# Minibinder substitutions against a Shewanella thioredoxin domain-containing protein

The binder covers a surface near the C-terminus of a thioredoxin domain-containing protein from Shewanella. There, strands bearing aromatic side chains lie beside a helix and the tail that follows it, forming a hydrophobic patch bordered by charged and polar groups. The 68-residue minibinder meets this patch mainly with the second of its two helices. All structures and effects here come from a prediction model and its scoring of the interface, and none has been confirmed by experiment.

Target sequence: MNHPTMYHIESRSMLDSILNNYNAVLLLFGAPSCGVCQVLKPQIADLLAREFPQMVLAYIDCEAQGEIAAGYHVFSLPVVETVFYGKSFGRFSKVFSLGELKGAIARPYGLIDENQP

Starting binder sequence: SRREELLRVREELEREAEEVRRRIVRLEPEAPTSPRARKELEAAQRRLDEDQGALEVVRHQLEKLARQ

Each variant is built on and compared with the reference, the best design so far, which at first is the starting binder. Substitutions are always in the binder, and every residue mentioned with a number above 68 belongs to the target.

1. H60→Y changes a histidine on helix 2 that rests against the target's Y85. The variant ranks far lower, and the reference is kept. The model finds no reliable placement for the binder, so there are no new contacts to read. Tyrosine preserves an aromatic ring but is longer, and the space beside Y85 may not accommodate it.

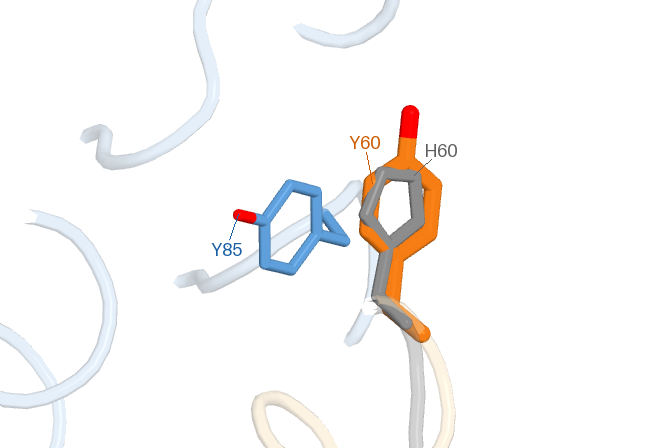
H60→Y is shown beside target Y85, with the old side chain in gray, the new one in orange and target residues in blue. Here and below, any dashes link polar atoms that lie close in one sampled model; the description keeps to bonds found in a majority of the models.

2. K64→E reverses a charge near the end of helix 2, where the lysine lies against Q116 in the target's tail. The score is essentially unchanged, and K64 stays. The glutamate makes no lasting contact with the target, which suggests that the Q116 contact contributes little in this design.

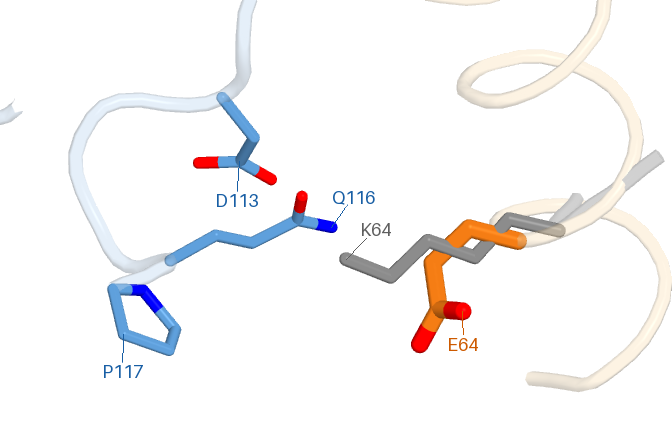
K64→E is shown with target D113, Q116 and P117.

3. E42→Y, G53→M and Q68→T come together. Binder E42 and Q68 have no persistent target partners, while G53 grazes F89 and P108. The combination is predicted to diminish binding greatly and is dropped. M53 packs against F84, F89 and P108, Y42 brushes E100, and T68 stays free. Binder D49 loses F89, and E50 moves from R107 to A104. A bulky residue at 53 may push the helix out of position despite its added packing, though the three effects cannot be separated.

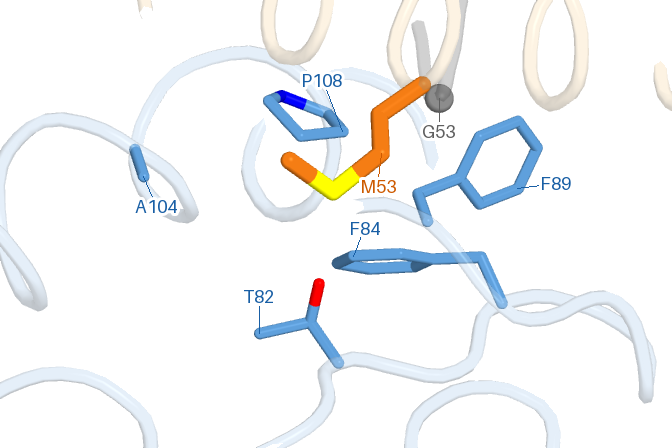
G53→M is shown among target T82, F84, F89, A104 and P108.

4. E56→K replaces a helix 2 glutamate that packs against the target's K87 and F89 and forms a salt bridge with K87. The variant is far inferior by the score, so E56 remains. No dependable complex emerges. The likely cause is electrostatic: the substitution removes an attractive pair and sets one positive charge beside another.

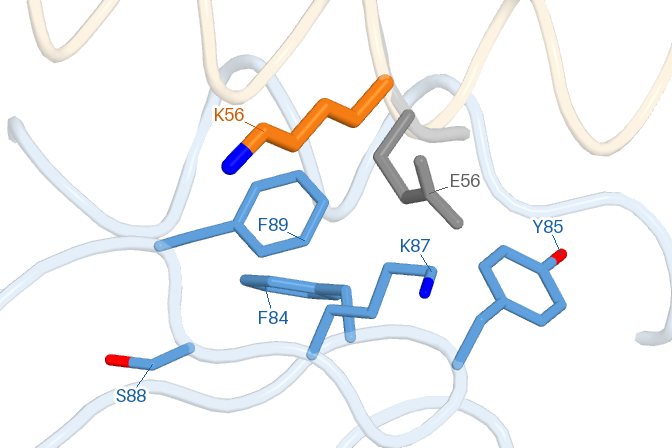
E56→K is shown with target F84, Y85, K87, S88 and F89.

5. Q61→K alters a helix 2 glutamine that hydrogen-bonds to the target's Y85 and packs against I112 and D113. It underperforms the reference in silico and is not kept. The lysine bonds to the backbone of L111 in place of those contacts, and binder V9 loses its packing on L111. Lysine's side chain can donate hydrogen bonds but cannot accept them, which may make it a poorer partner for Y85.

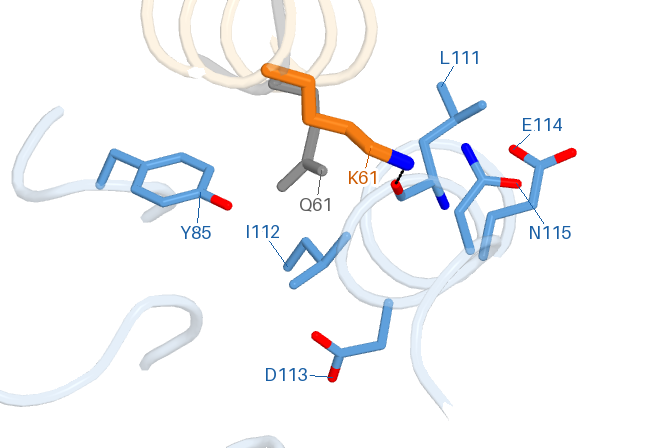
Q61→K is shown with target Y85, L111, I112, D113, E114 and N115.

6. D49→G, A54→E and Q61→E all fall on helix 2. In the reference, D49 lies against the target's F89 and G90, A54 against P108, and Q61 against Y85, I112 and D113. This variant ranks much lower and is set aside. E54 adds a salt bridge to R107, E61 bonds to Y85 and the D113 backbone, and binder K64 also bonds to Y85. However, G49 only skims F89, and binder R46, E50 and Q52 lose their packing on F92, R107 and F89, respectively. The new polar contacts apparently fail to offset the lost packing, but this variant alone cannot show which substitution is responsible.

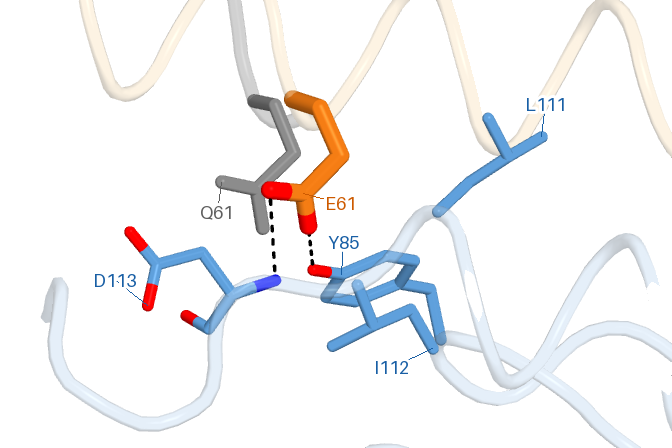
Q61→E is shown with target Y85, L111, I112 and D113.

7. E42→W, V57→F and H60→N are combined. Binder E42 has no regular partner, H60 touches Y85, and V57 sits amid the target's F84, Y85, P108, L111 and I112. Predicted binding falls steeply, and the reference stands. The model cannot place the binder with confidence. A phenyl ring could well overfill the site that valine occupies, although the other substitutions may contribute.

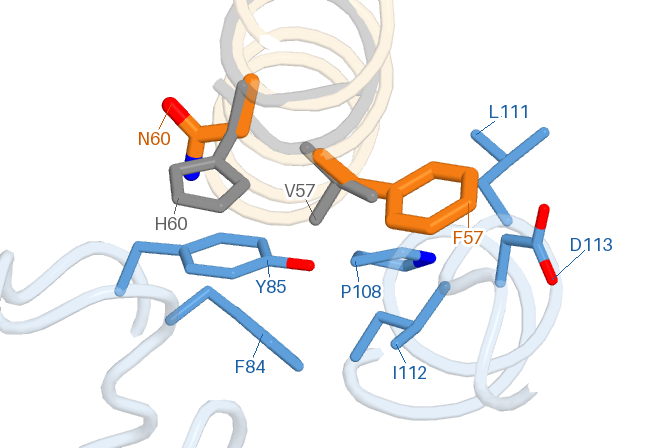
V57→F and H60→N are overlaid on the earlier design's pose, with target F84, Y85, P108, L111, I112 and D113.

8. Q61→A trims the side chain that bonds to the target's Y85 and packs on I112 and D113. By the score the result is far inferior, and it is discarded. The binder no longer has a well-defined position. Alanine suits a helix, so the loss probably reflects the missing reach and hydrogen bonding.

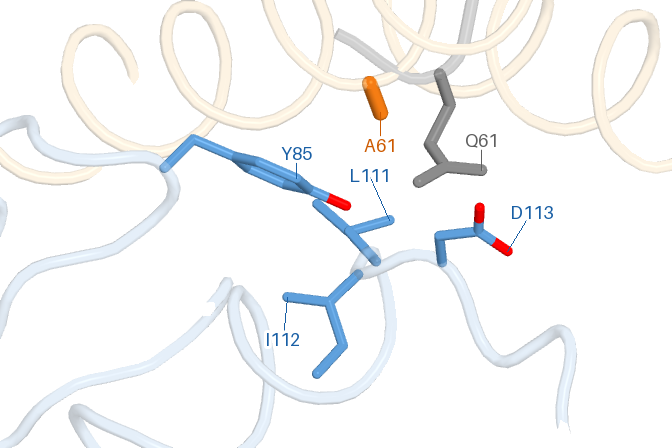
Q61→A is shown with target Y85, L111, I112 and D113.

9. E50→D, A54→G and E56→M change helix 2 residues that contact the target's R107, P108, and K87 with F89, respectively. The trio underperforms by a wide margin in silico, and none is retained. No trustworthy binding mode is found. Methionine cannot form the K87 salt bridge, glycine gives up the methyl group facing P108, and aspartate has less reach than glutamate. Any of these could matter.

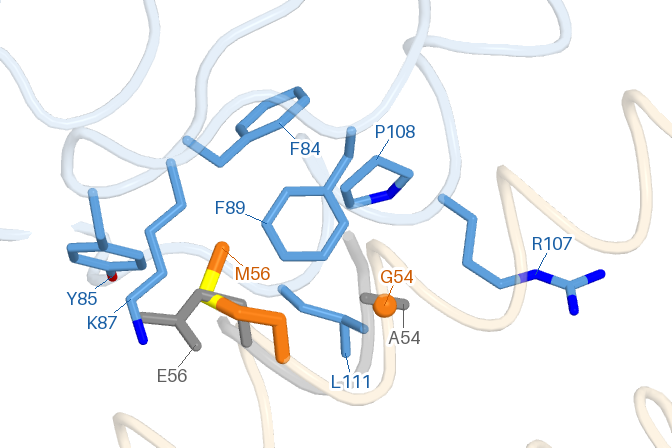
E56→M and A54→G are shown with target F84, Y85, K87, F89, R107, P108 and L111.

10. Q61→E, now alone, turns the amide that meets the target's Y85, I112 and D113 into a carboxylate. It is predicted to boost binding, and the variant becomes the reference. E61 keeps the glutamine's contacts and adds a hydrogen bond to the D113 backbone, which binder K64 now bonds to as well. Glutamate has the same reach and is a stronger acceptor, which seems to outweigh the nearby negative charge of D113. The loss in variant 6 therefore probably arose from D49→G, A54→E or both.

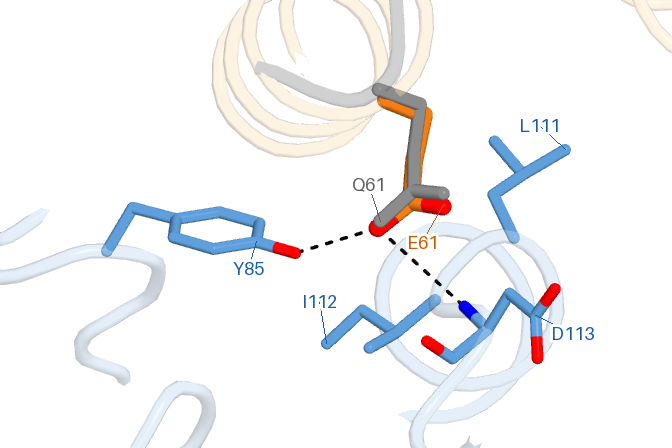
Q61→E is shown against target Y85, L111, I112 and D113.

11. E42→K, G53→N and K64→R are made on the E61 design. Binder E42 has no stable contact, G53 lightly touches F89 and P108, and K64 now bonds to Y85 and the D113 backbone. The variant ranks far below the reference and goes no further. Its placement on the target is uncertain. As in variant 3, a side chain at 53 may crowd the hydrophobic patch, but arginine could also disturb the bonds made by K64.

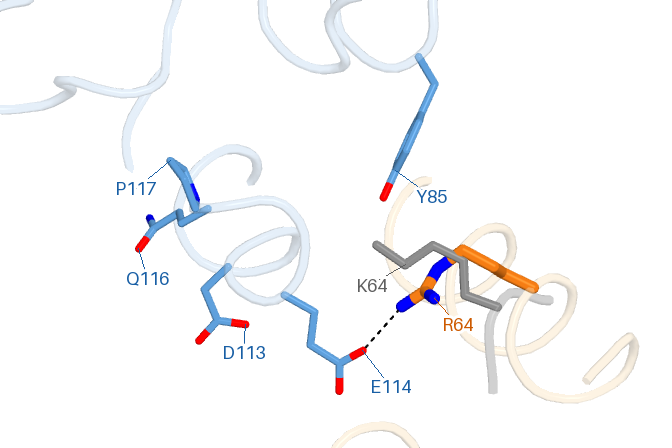
K64→R is shown with target Y85, D113, E114, Q116 and P117.

12. E42→K, R46→N and Q52→L are introduced along helix 2. Binder E42 has no settled partner, R46 packs on F92 and forms a salt bridge with E100, and Q52 lies against F89. The variant outperforms the reference in silico, so all three carry forward. K42 grazes R91, N46 keeps the F92 contact without the salt bridge, and L52 packs on F89. Leucine is plausibly a better match for that aromatic ring, though no substitution is isolated here. The E100 salt bridge appears dispensable, and E42→K is unlikely to explain variant 11 by itself.

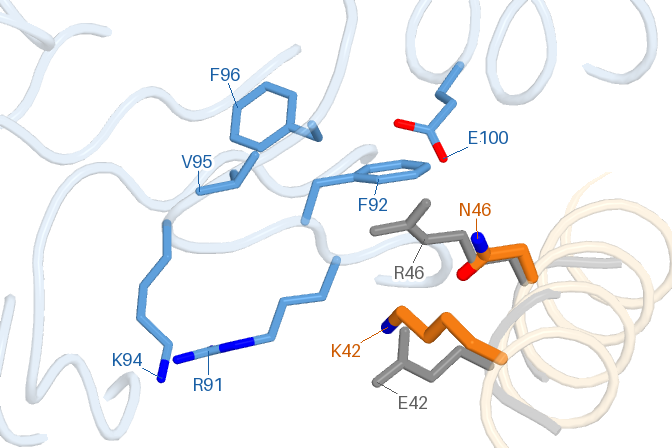
R46→N and E42→K are shown with target R91, F92, K94, V95, F96 and E100.

13. P35→G, D49→G and H60→Q affect a helix 2 proline with no lasting target contact, the aspartate against F89 and G90, and the histidine against Y85. The variant ranks level with the reference, which is retained. G35 stays free, G49 just brushes F89, and Q60 still packs on Y85. Binder R2 and K64 gain salt bridges to D113 and E114, respectively. Glutamine, polar and similar in reach, seems able to stand in for histidine. The tolerance of G49 points to A54→E in variant 6, although the new salt bridges could mask a cost.

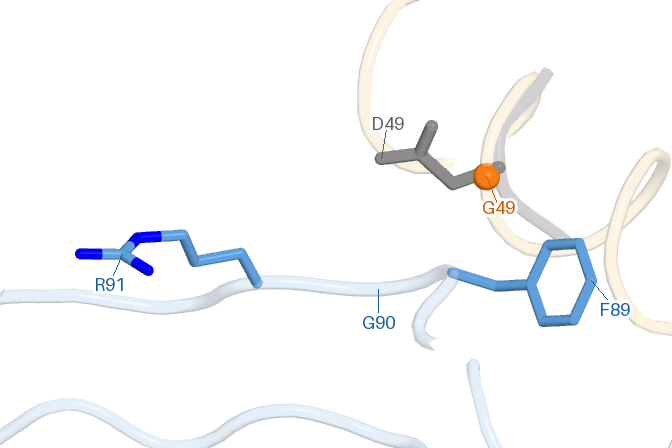
D49→G is shown with target F89, G90 and R91.

14. H60→E puts a carboxylate where the histidine meets the target's Y85. It is predicted to diminish binding sharply, and H60 stays. The model settles on no convincing complex. Because the similarly shaped glutamine is tolerated in variant 13, charge is the likely problem, perhaps made worse by the binder's own E56 and E61 nearby.

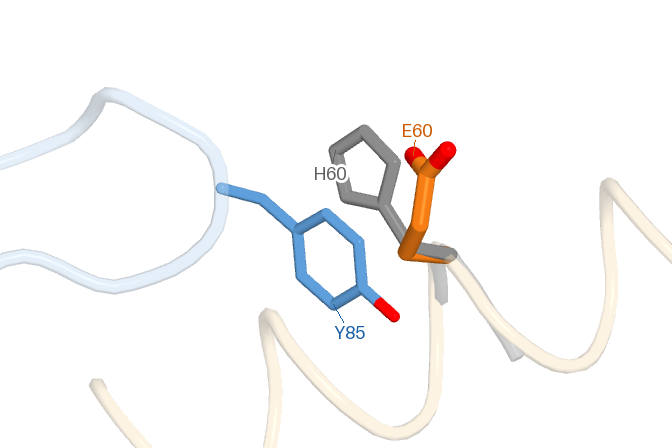
H60→E is overlaid on the earlier design's pose beside target Y85.

15. R47→L, D49→E and E50→K are clustered on helix 2. Binder R47 sits near the like-charged R107, D49 packs on F89 and G90, and E50 now only skims G103, A104 and P108. The set is markedly inferior by the score and is not adopted. L47 has no regular contact, E49 keeps F89 but loses G90, K50 packs on G103 and A104, and binder A54 gains contact with R107. Lysine may bring unwelcome positive charge back toward R107, but the contacts do not clearly explain so large a drop.

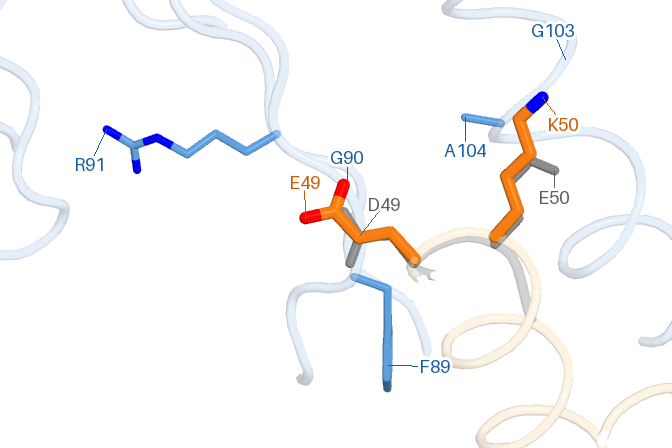
E50→K and D49→E are shown with target F89, G90, R91, G103 and A104.

16. H60→L places a branched hydrocarbon at the position that packs on the target's Y85. The variant ranks far lower, leaving the reference in place. Its docking is unreliable. Together with the tyrosine, glutamine and glutamate results, this suggests that hydrophobicity is not enough and that the site prefers a medium-sized polar side chain without negative charge.

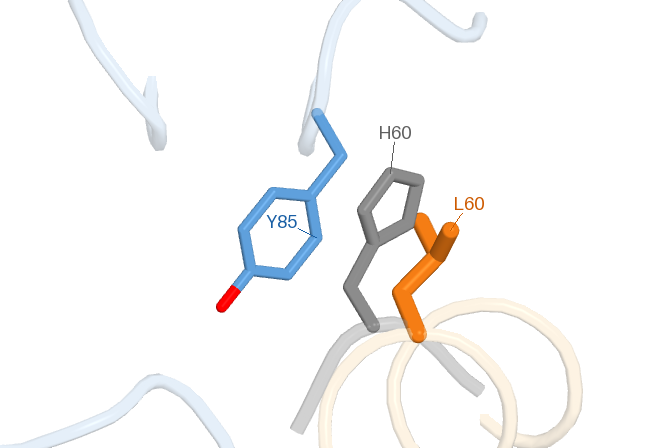
H60→L is shown beside target Y85.

17. E16→P, V58→F and E61→F span both helices. Binder E16 on helix 1 forms a salt bridge with R107, V58 grazes L111, and E61 bonds to Y85 and the D113 backbone while packing on I112. The variant underperforms heavily in silico and is dropped. No credible placement is obtained. Proline may kink helix 1 as well as removing the salt bridge, F61 cannot make glutamate's hydrogen bonds, and F58 adds bulk. Their individual shares are unknown.

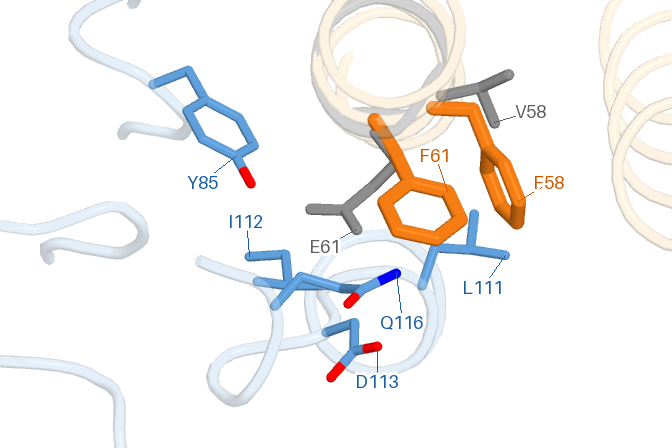
E61→F and V58→F are overlaid on the earlier design's pose, with target Y85, L111, I112, D113 and Q116.

The best design overall is variant 12, which carries E42→K, R46→N, Q52→L and Q61→E. It ranks far above the starting binder, and its interface is predicted with confidence.

Final binder sequence: SRREELLRVREELEREAEEVRRRIVRLEPEAPTSPRARKELKAAQNRLDEDLGALEVVRHELEKLARQ

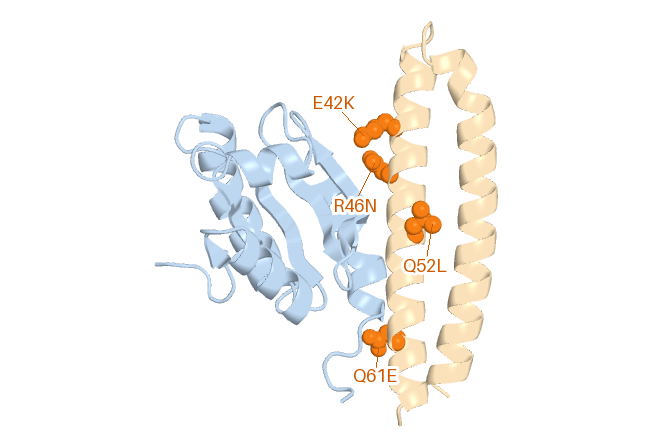
The whole final complex is shown with the target in pale blue, the binder in pale orange and side chains that differ from the start as orange spheres.

Against this target, the predictions favor a helix lying close to the hydrophobic patch. Binder V57 sits among the target's F84, Y85, P108, L111 and I112, with small G53 and A54 near P108 and L52 on F89. Variants that enlarge 53, 54 or 57 all rank far lower, though each also carries other substitutions. Helix 1 covers L111 through V9 and R2.

The clearest predicted preferences are polar. Position 56 favors an acid to pair with the target's K87. Position 61 favors glutamate, ahead of glutamine, for bonding to Y85 and the D113 backbone. Position 60 favors histidine against Y85, with glutamine apparently tolerated. In the final model, binder E16 and D51 also pair with R107, and K64 bonds to Y85 and the D113 backbone. Positions 46 and 49 appear more forgiving.

The predictions argue against lysine at 56, against tyrosine, leucine or glutamate at 60, and against alanine or lysine at 61. They also caution against adding bulk in the center of the interface merely to gain contacts.